Nanobody side chains at the surface of a Natrinema transcriptional regulator

The surface covered by this nanobody was largely helical, with a mix of charged and hydrophobic side chains, and extended into the target's C-terminal stretch. That target was a putative transcriptional regulator from Natrinema. Nothing here was measured: every structure and every outcome was a computed prediction.

Target sequence: MGNKWDPVVIYRLLEHGSLRFSDLRKSTSGISSKSLSKSLKTLEENHLIERTVVSERPHHVTYRLTDHGEAIEPVIRAMEDWGDEYLCSMIKETKRGQEPTERDP

Starting nanobody sequence: EVQLVESGGGVVQPGGSLRLSCAASGFSISYNRMYWYRQAAGIERELIAAISDSGRASYVDSVKGRFTISRDNSENTMYLQMNSLRAEDTGLYYCARAEGGFFLFPGAGGFISWGQGTLVTVSS

The two are predicted to dock like this:
Amino acid sequence: MGNKWDPVVIYRLLEHGSLRFSDLRKSTSGISSKSLSKSLKTLEENHLIERTVVSERPHHVTYRLTDHGEAIEPVIRAMEDWGDEYLCSMIKETKRGQEPTERDP
Amino acid sequence: EVQLVESGGGVVQPGGSLRLSCAASGFSISYNRMYWYRQAAGIERELIAAISDSGRASYVDSVKGRFTISRDNSENTMYLQMNSLRAEDTGLYYCARAEGGFFLFPGAGGFISWGQGTLVTVSS
């Protein structure tokens, strides 16, 4: 899809079933509310997720994958496998005297 | 403050077992892909096991069938059960957390947070 966060949102929904906006925001370090809203809107417009009003009092809205959205799972799993290999390669590349353990918060 | 604290390392004989723990604080492991890495003297740190948010595990070939990664979200703790240990398993074992989405693709943003490590020595 066109938004860089779309695969991450799909991944979280695959892993957790359904999540609120706040759950998605806090599970994805570095995403802004604006960017998350944009991803959710795009994914909903493409029929990959659905938005459900769970209750009115308190206002409780969740997101989950549609059947079409769930069908993307093999692509997401391939990205995971690649990402693990990429991460391992990055750590090997930084062995020359620098390691991720020196990364400050 | 994000912290990862490994424990459970020690000295064991070949064929023995150890269970490592990684206690997390400052974040919930429920929403994080978590990893075990190890580093032997004189070589680079290597990935050995990963576990997804939902508990889906993967392993490198050298530990497959001998090591089991698991998580207990209620204790905010990840584990590594190590069986049939060999001399080549000797090293410093680290737990790690991948922040953001970079574990899916480059440019998604994020970085790795590490613990201090726990030493495992397999010797006769």

Numbering runs sequentially along each chain and follows no antibody scheme. In the starting model, the binder's CDR1 and CDR2 loops met target Arg12, Glu15 and His16, as well as the acidic target residues Glu80 and Asp84. CDR3 lay against a hydrophobic patch that included target Val8, Tyr11, Met79 and Trp82. Each step compared a variant with the incumbent, the best design up to that point.

Step 1 combined Ser54→Thr in CDR2 with Phe102→Gly and Phe111→Leu in CDR3, and the model suggested that together they enhanced recognition of the target. Like serine, Thr54 hydrogen-bonded to target Glu15; it lost a backbone hydrogen bond there but added contact with target His16. The phenylalanines had rested on target Leu87 and Arg103, whereas their replacements made little contact. Elsewhere, binder Arg56 gained a salt bridge to target Glu15. Threonine's extra methyl group may have helped, but no single mutation could be credited. All three were carried forward.

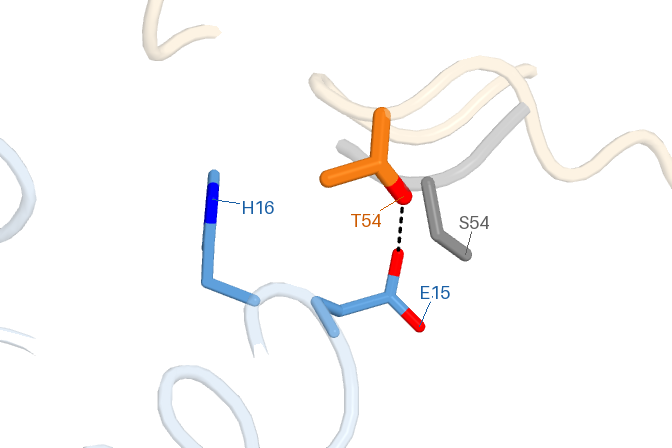
Ser54→Thr beside target Glu15 and His16, with the old side chain gray, the new one orange and target residues blue. In every panel, a dashed line is a polar contact in that particular model; only those that persist from model to model count as bonds in the text.

Step 2 tried Asp53→Tyr in CDR2, and as long as it was included, the binder was expected to fall far short of the incumbent. Aspartate had formed a salt bridge with target Arg12 and a hydrogen bond with target His16. The variant could not be placed reliably, plausibly because a bulky neutral ring could not stand in for a compact negative charge.

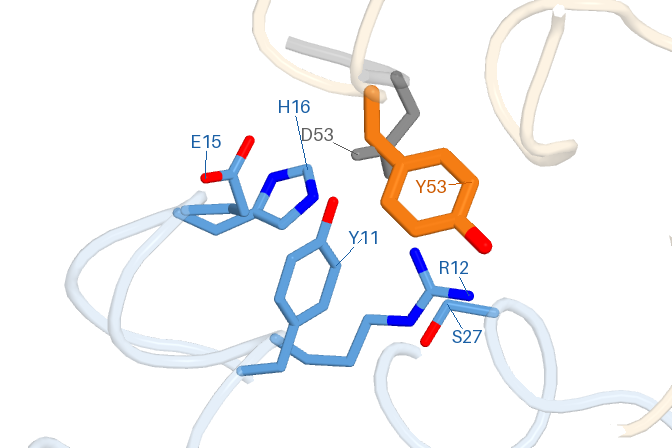
Asp53→Tyr, overlaid on the earlier pose, near target Tyr11, Arg12, Glu15 and His16.

For Ala50→Glu in CDR2, step 3, the affinity prediction was a steep decline from the incumbent. Alanine had only grazed target Asp84, and no trustworthy complex emerged with glutamate. A longer, negative side chain would probably have been both crowded and repelled beside that acidic residue.

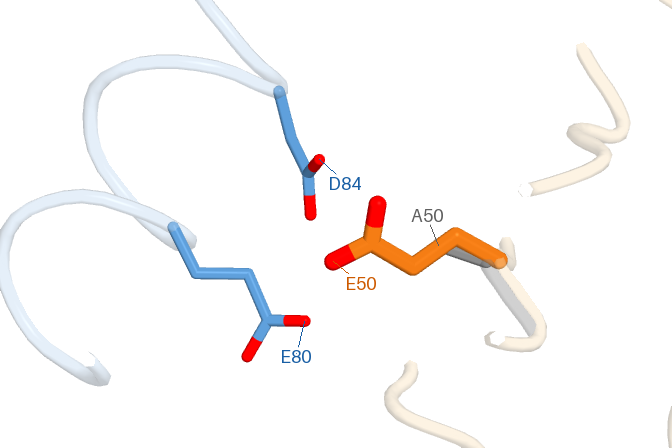
Ala50→Glu, overlaid on the earlier pose, near target Glu80 and Asp84.

With Thr54→His, step 4, the binder ranked far below the incumbent in predicted binding. Histidine still reached target Glu15, now through hydrogen bonds involving backbone atoms, but gave up threonine's contact with target His16. The salt bridge from binder Arg56 to target Glu15 also disappeared. The ring may have been too large to preserve the polar network around it.

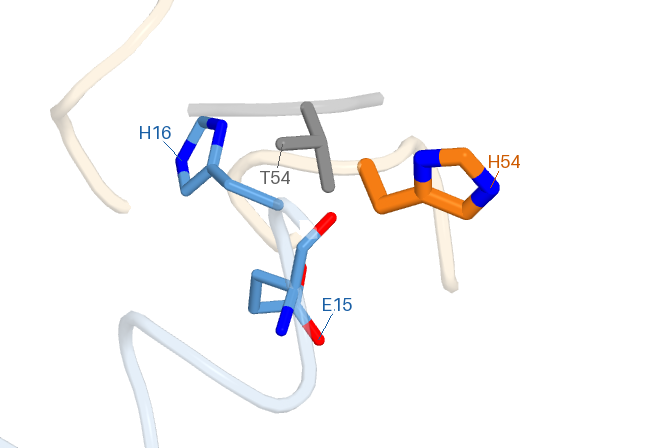
Thr54→His beside target Glu15 and His16.

With Tyr31→Leu in place in CDR1, the modelled binder of step 5 appeared to underperform the incumbent badly. Tyrosine had lain against target Lys26 and Ser27, while leucine reached only the lysine. A broad, flat ring presumably covered this patch better than a shorter, branched side chain.

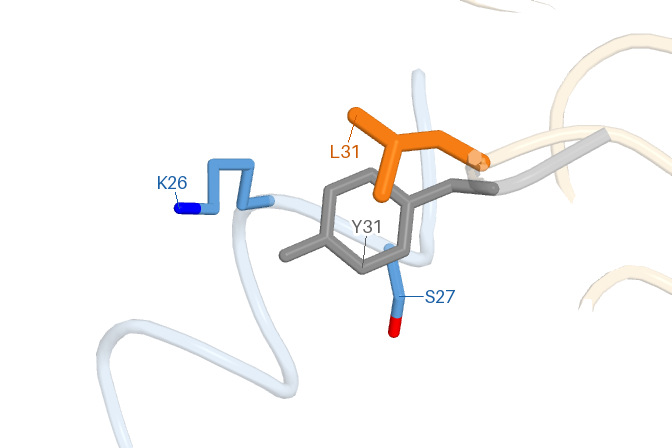
Tyr31→Leu beside target Lys26 and Ser27.

Step 6 assessed Ser52→Asn in CDR2, and the computed verdict was beneficial. Serine had hydrogen-bonded to target Glu15; asparagine kept that partner and added target Tyr11. An amide reaches farther than a hydroxyl and has separate donor and acceptor groups, which probably let it bridge the two. In the framework, binder Arg45 also gained a hydrogen bond to the backbone of target Ile91 and a salt bridge to target Glu93. This variant became the incumbent.

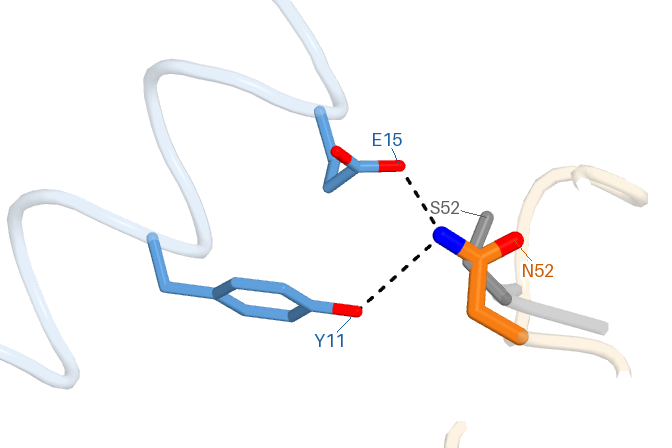
Ser52→Asn beside target Tyr11 and Glu15.

Step 7 introduced Tyr31→Val, which the model suggested severely hindered recognition of the target. Tyrosine had again covered target Lys26 and Ser27, but with valine the binder's position was uncertain. Together with the leucine result, this implied that hydrophobicity alone was insufficient here, and that tyrosine's reach or shape mattered.

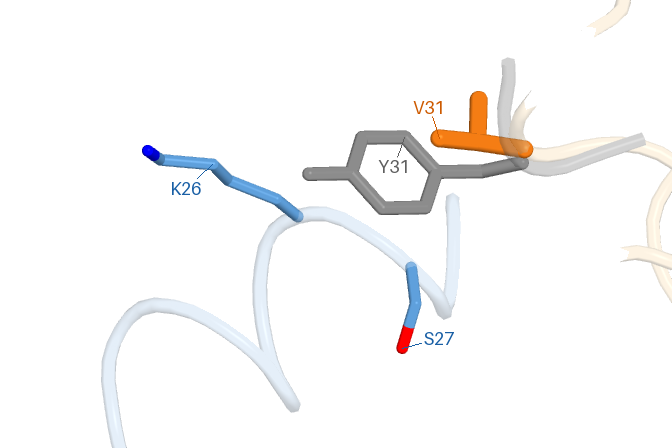
Tyr31→Val, overlaid on the earlier pose, near target Lys26 and Ser27.

Step 8 brought Tyr31→Ser, Asp53→Arg and Ile112→Tyr, one in each CDR, and any binder carrying this set on the current background was predicted to trail the incumbent by a wide margin. No dependable pose was found. Binder position 31 lost its ring, and position 53 turned positive beside target Arg12. Binder Ile112 had nestled against target Leu87 and Thr101 while pairing backbones with target Glu99, an arrangement that tyrosine might have crowded. Any of the three could have been responsible.

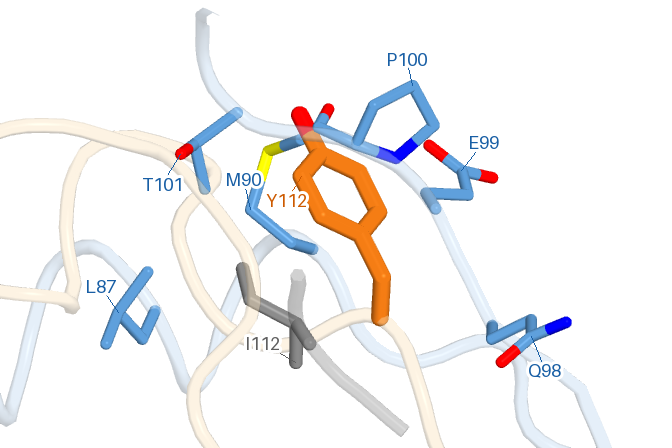
Ile112→Tyr, overlaid on the earlier pose, near target Leu87, Met90, Glu99 and Thr101.

For Gly101→Phe in CDR3, step 9, predicted affinity dropped sharply from the incumbent's. Glycine had scarcely met target Val8, whereas phenylalanine pressed against target Val8, Arg12 and Thr28. However, the binder shifted, and its framework residues Gln3 and Arg45 lost contact with target Arg96 and Cys88, respectively. Making room for the ring apparently cost more across the interface than it gained locally.

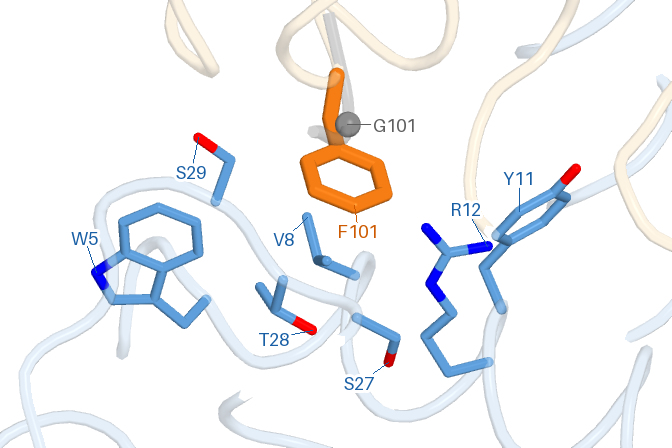
Gly101→Phe among target Val8, Tyr11, Arg12 and Thr28.

With Arg56→Asn in CDR2 and Glu99→Asp and Leu104→Pro in CDR3, step 10, the design was predicted to rank far beneath the incumbent as a binder. Arginine had formed salt bridges with target Glu15 and Glu80, glutamate had hydrogen-bonded to target Ser29, and leucine had sat among target Val8, Tyr11, Met79 and Glu80. The variant had no convincing placement. It lost a positive charge, shortened a polar side chain and constrained the loop backbone all at once, so the causes could not be separated.

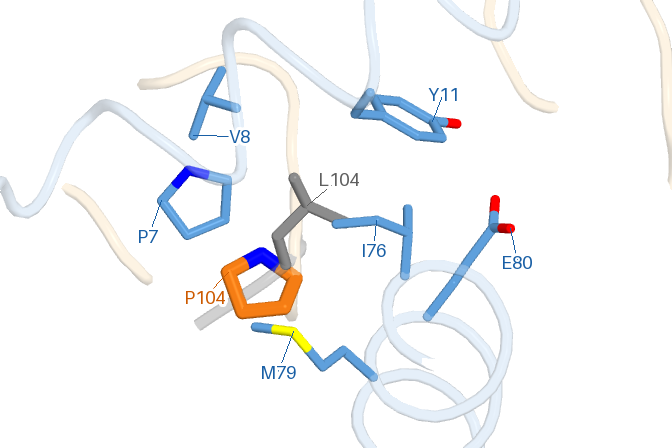
Leu104→Pro among target Val8, Tyr11, Met79 and Glu80.

With Gly110→Asn in place in CDR3, step 11, the binder appeared weaker than the incumbent in the model. Glycine's backbone had hydrogen-bonded to target Thr101 and Glu102, while asparagine made no lasting contact. Its binder neighbours Gly109 and Leu111 also let go of target Thr101 and Pro100. Glycine's small size and flexibility probably allowed the loop to lie close along this stretch of target backbone.

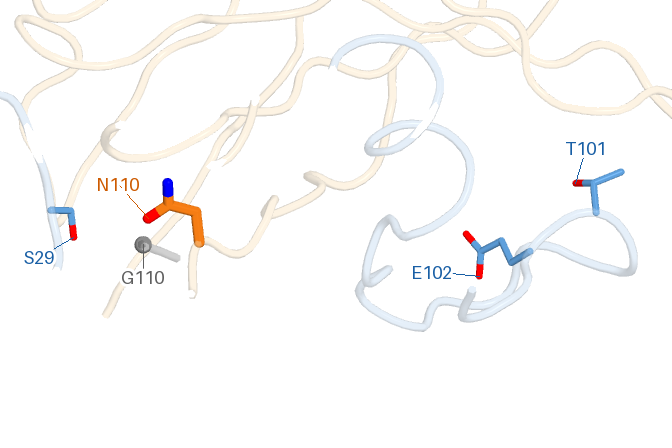
Gly110→Asn near target Ser29, Thr101 and Glu102.

Step 12 assessed Pro106→Ile, Gly109→His and Ile112→Arg, all in CDR3, and the computed verdict was strongly detrimental. Proline had rested on target Trp82 and Tyr86, but the pose moved and isoleucine met target Trp5 instead. Histidine lacked glycine's backbone hydrogen bonds to target Thr101 and Glu102. Arginine kept neither isoleucine's packing against target Leu87 nor its backbone pairing with target Glu99. The loop seemed to have lost several anchors together, with no one mutation clearly to blame.

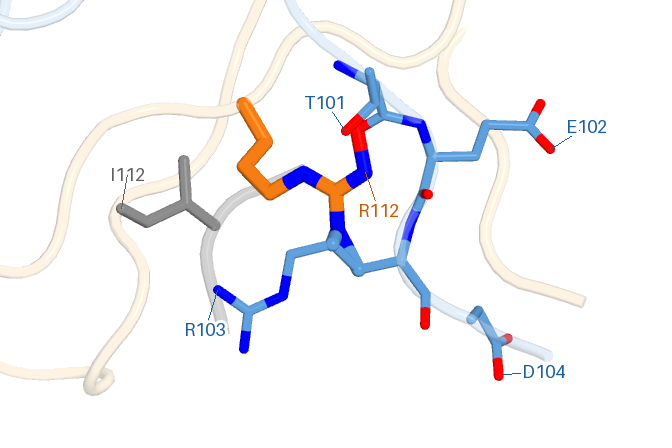
Ile112→Arg near target Thr101, Glu102, Arg103 and Asp104, with the old binder overlaid on the new pose.

Step 13 made the mutation Arg56→Tyr, and while it was present, the binder was expected to lag far behind the incumbent. Arginine had paired with target Glu15 and Glu80, despite lying near the like charge of target Arg77. Tyrosine gave no reliable complex, suggesting that those salt bridges were worth more than any relief from repulsion.

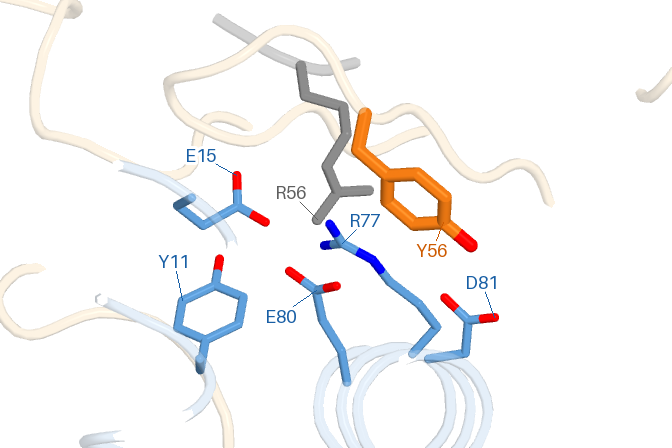
Arg56→Tyr near target Glu15, Arg77, Glu80 and Asp81.

For Ala96→Phe at the base of CDR3, step 14, the affinity prediction was a decline from the incumbent. Alanine had just brushed target Ile91, and phenylalanine made fuller contact with target Leu87 and Ile91. Meanwhile, the binder's framework residues Tyr37 and Arg45 lost their hold on target Cys88. As in step 9, added bulk seemed to displace existing interactions.

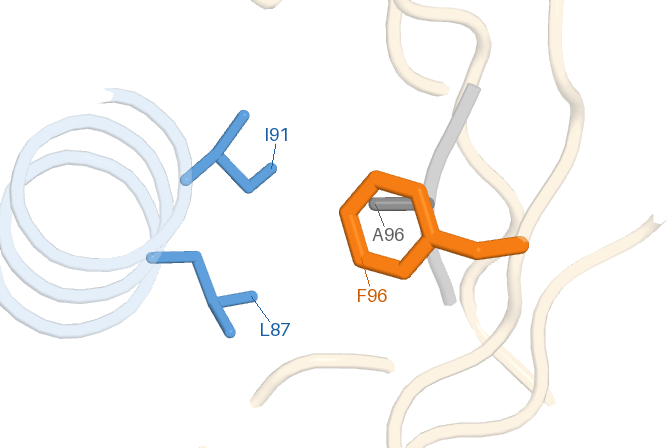
Ala96→Phe beside target Leu87 and Ile91.

With Pro106→Ser, step 15, predicted binding ranked far below the incumbent's. Proline had leaned on the rings of target Trp82 and Tyr86, and the serine variant could not be positioned with confidence. Proline both packs well against aromatic faces and stiffens a loop, and a small polar residue probably served neither role.

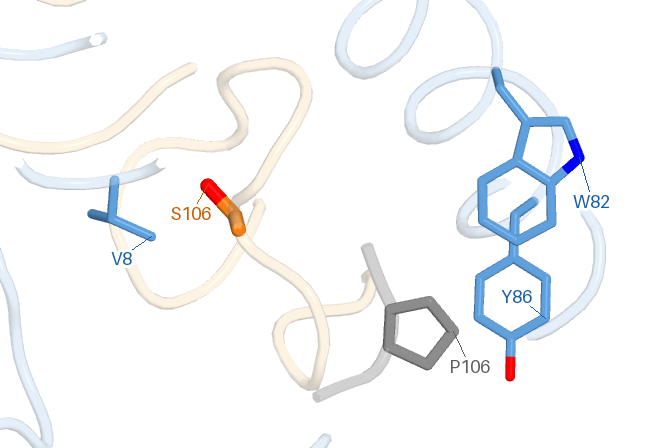
Pro106→Ser, overlaid on the earlier pose, near target Val8, Trp82 and Tyr86.

With Ser58→Lys in place in CDR2, step 16, the modelled binder appeared to outbind the incumbent. Serine had made no consistent contact, whereas lysine formed salt bridges with target Asp81 and Asp84. Its long, flexible, positive side chain apparently reached this acidic helix face from a position that had no contact to sacrifice. The mutation was kept.

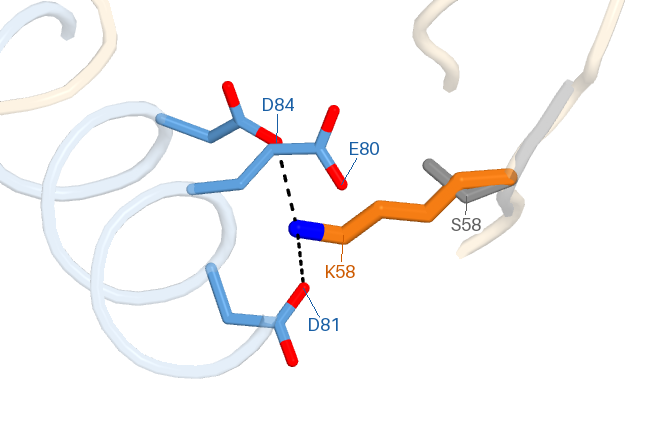
Ser58→Lys near target Glu80, Asp81 and Asp84.

That variant was the best design overall, carrying Ser52→Asn, Ser54→Thr, Ser58→Lys, Phe102→Gly and Phe111→Leu. It ranked far above the start in predicted binding, and its interface was modelled with confidence.

Final nanobody sequence: EVQLVESGGGVVQPGGSLRLSCAASGFSISYNRMYWYRQAAGIERELIAAINDTGRAKYVDSVKGRFTISRDNSENTMYLQMNSLRAEDTGLYYCARAEGGGFLFPGAGGLISWGQGTLVTVSS

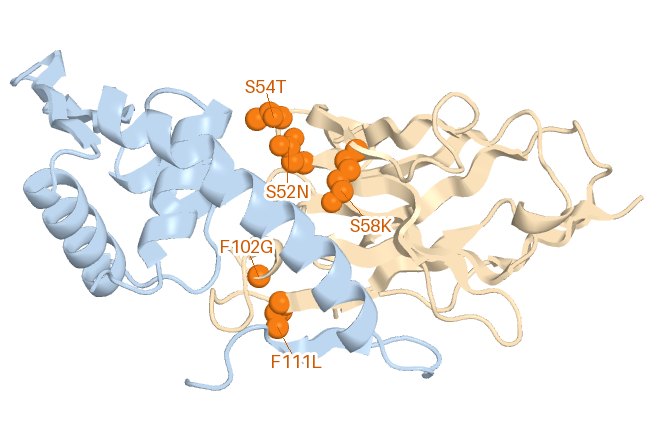
The whole final complex, with the target pale blue, the binder pale orange and side chains that differ from the start as orange spheres.

Against this target, the predictions favored a CDR2 matched closely to the polar surface. Binder Asn52 supplied an amide for target Tyr11 and Glu15, binder Asp53 a compact acid for target Arg12 and His16, and binder Thr54 a small hydroxyl side chain for target Glu15. Long positive side chains at binder positions 56 and 58 complemented target Glu15, Glu80, Asp81 and Asp84. In CDR1, tyrosine at position 31 outranked both aliphatic replacements.

In CDR3, the predictions favored binder Pro106 against target Trp82 and Tyr86, and binder Gly110 for backbone pairing with the target's C-terminal stretch. Binder Leu104 and Ile112 provided hydrophobic packing, though neither was mutated alone. The changes to avoid were an acid at binder position 50, loss of charge at 53 or 56, a ring at 54, and bulky aromatics at 96 or 101, where new local contacts came at the expense of the framework's hold on the target.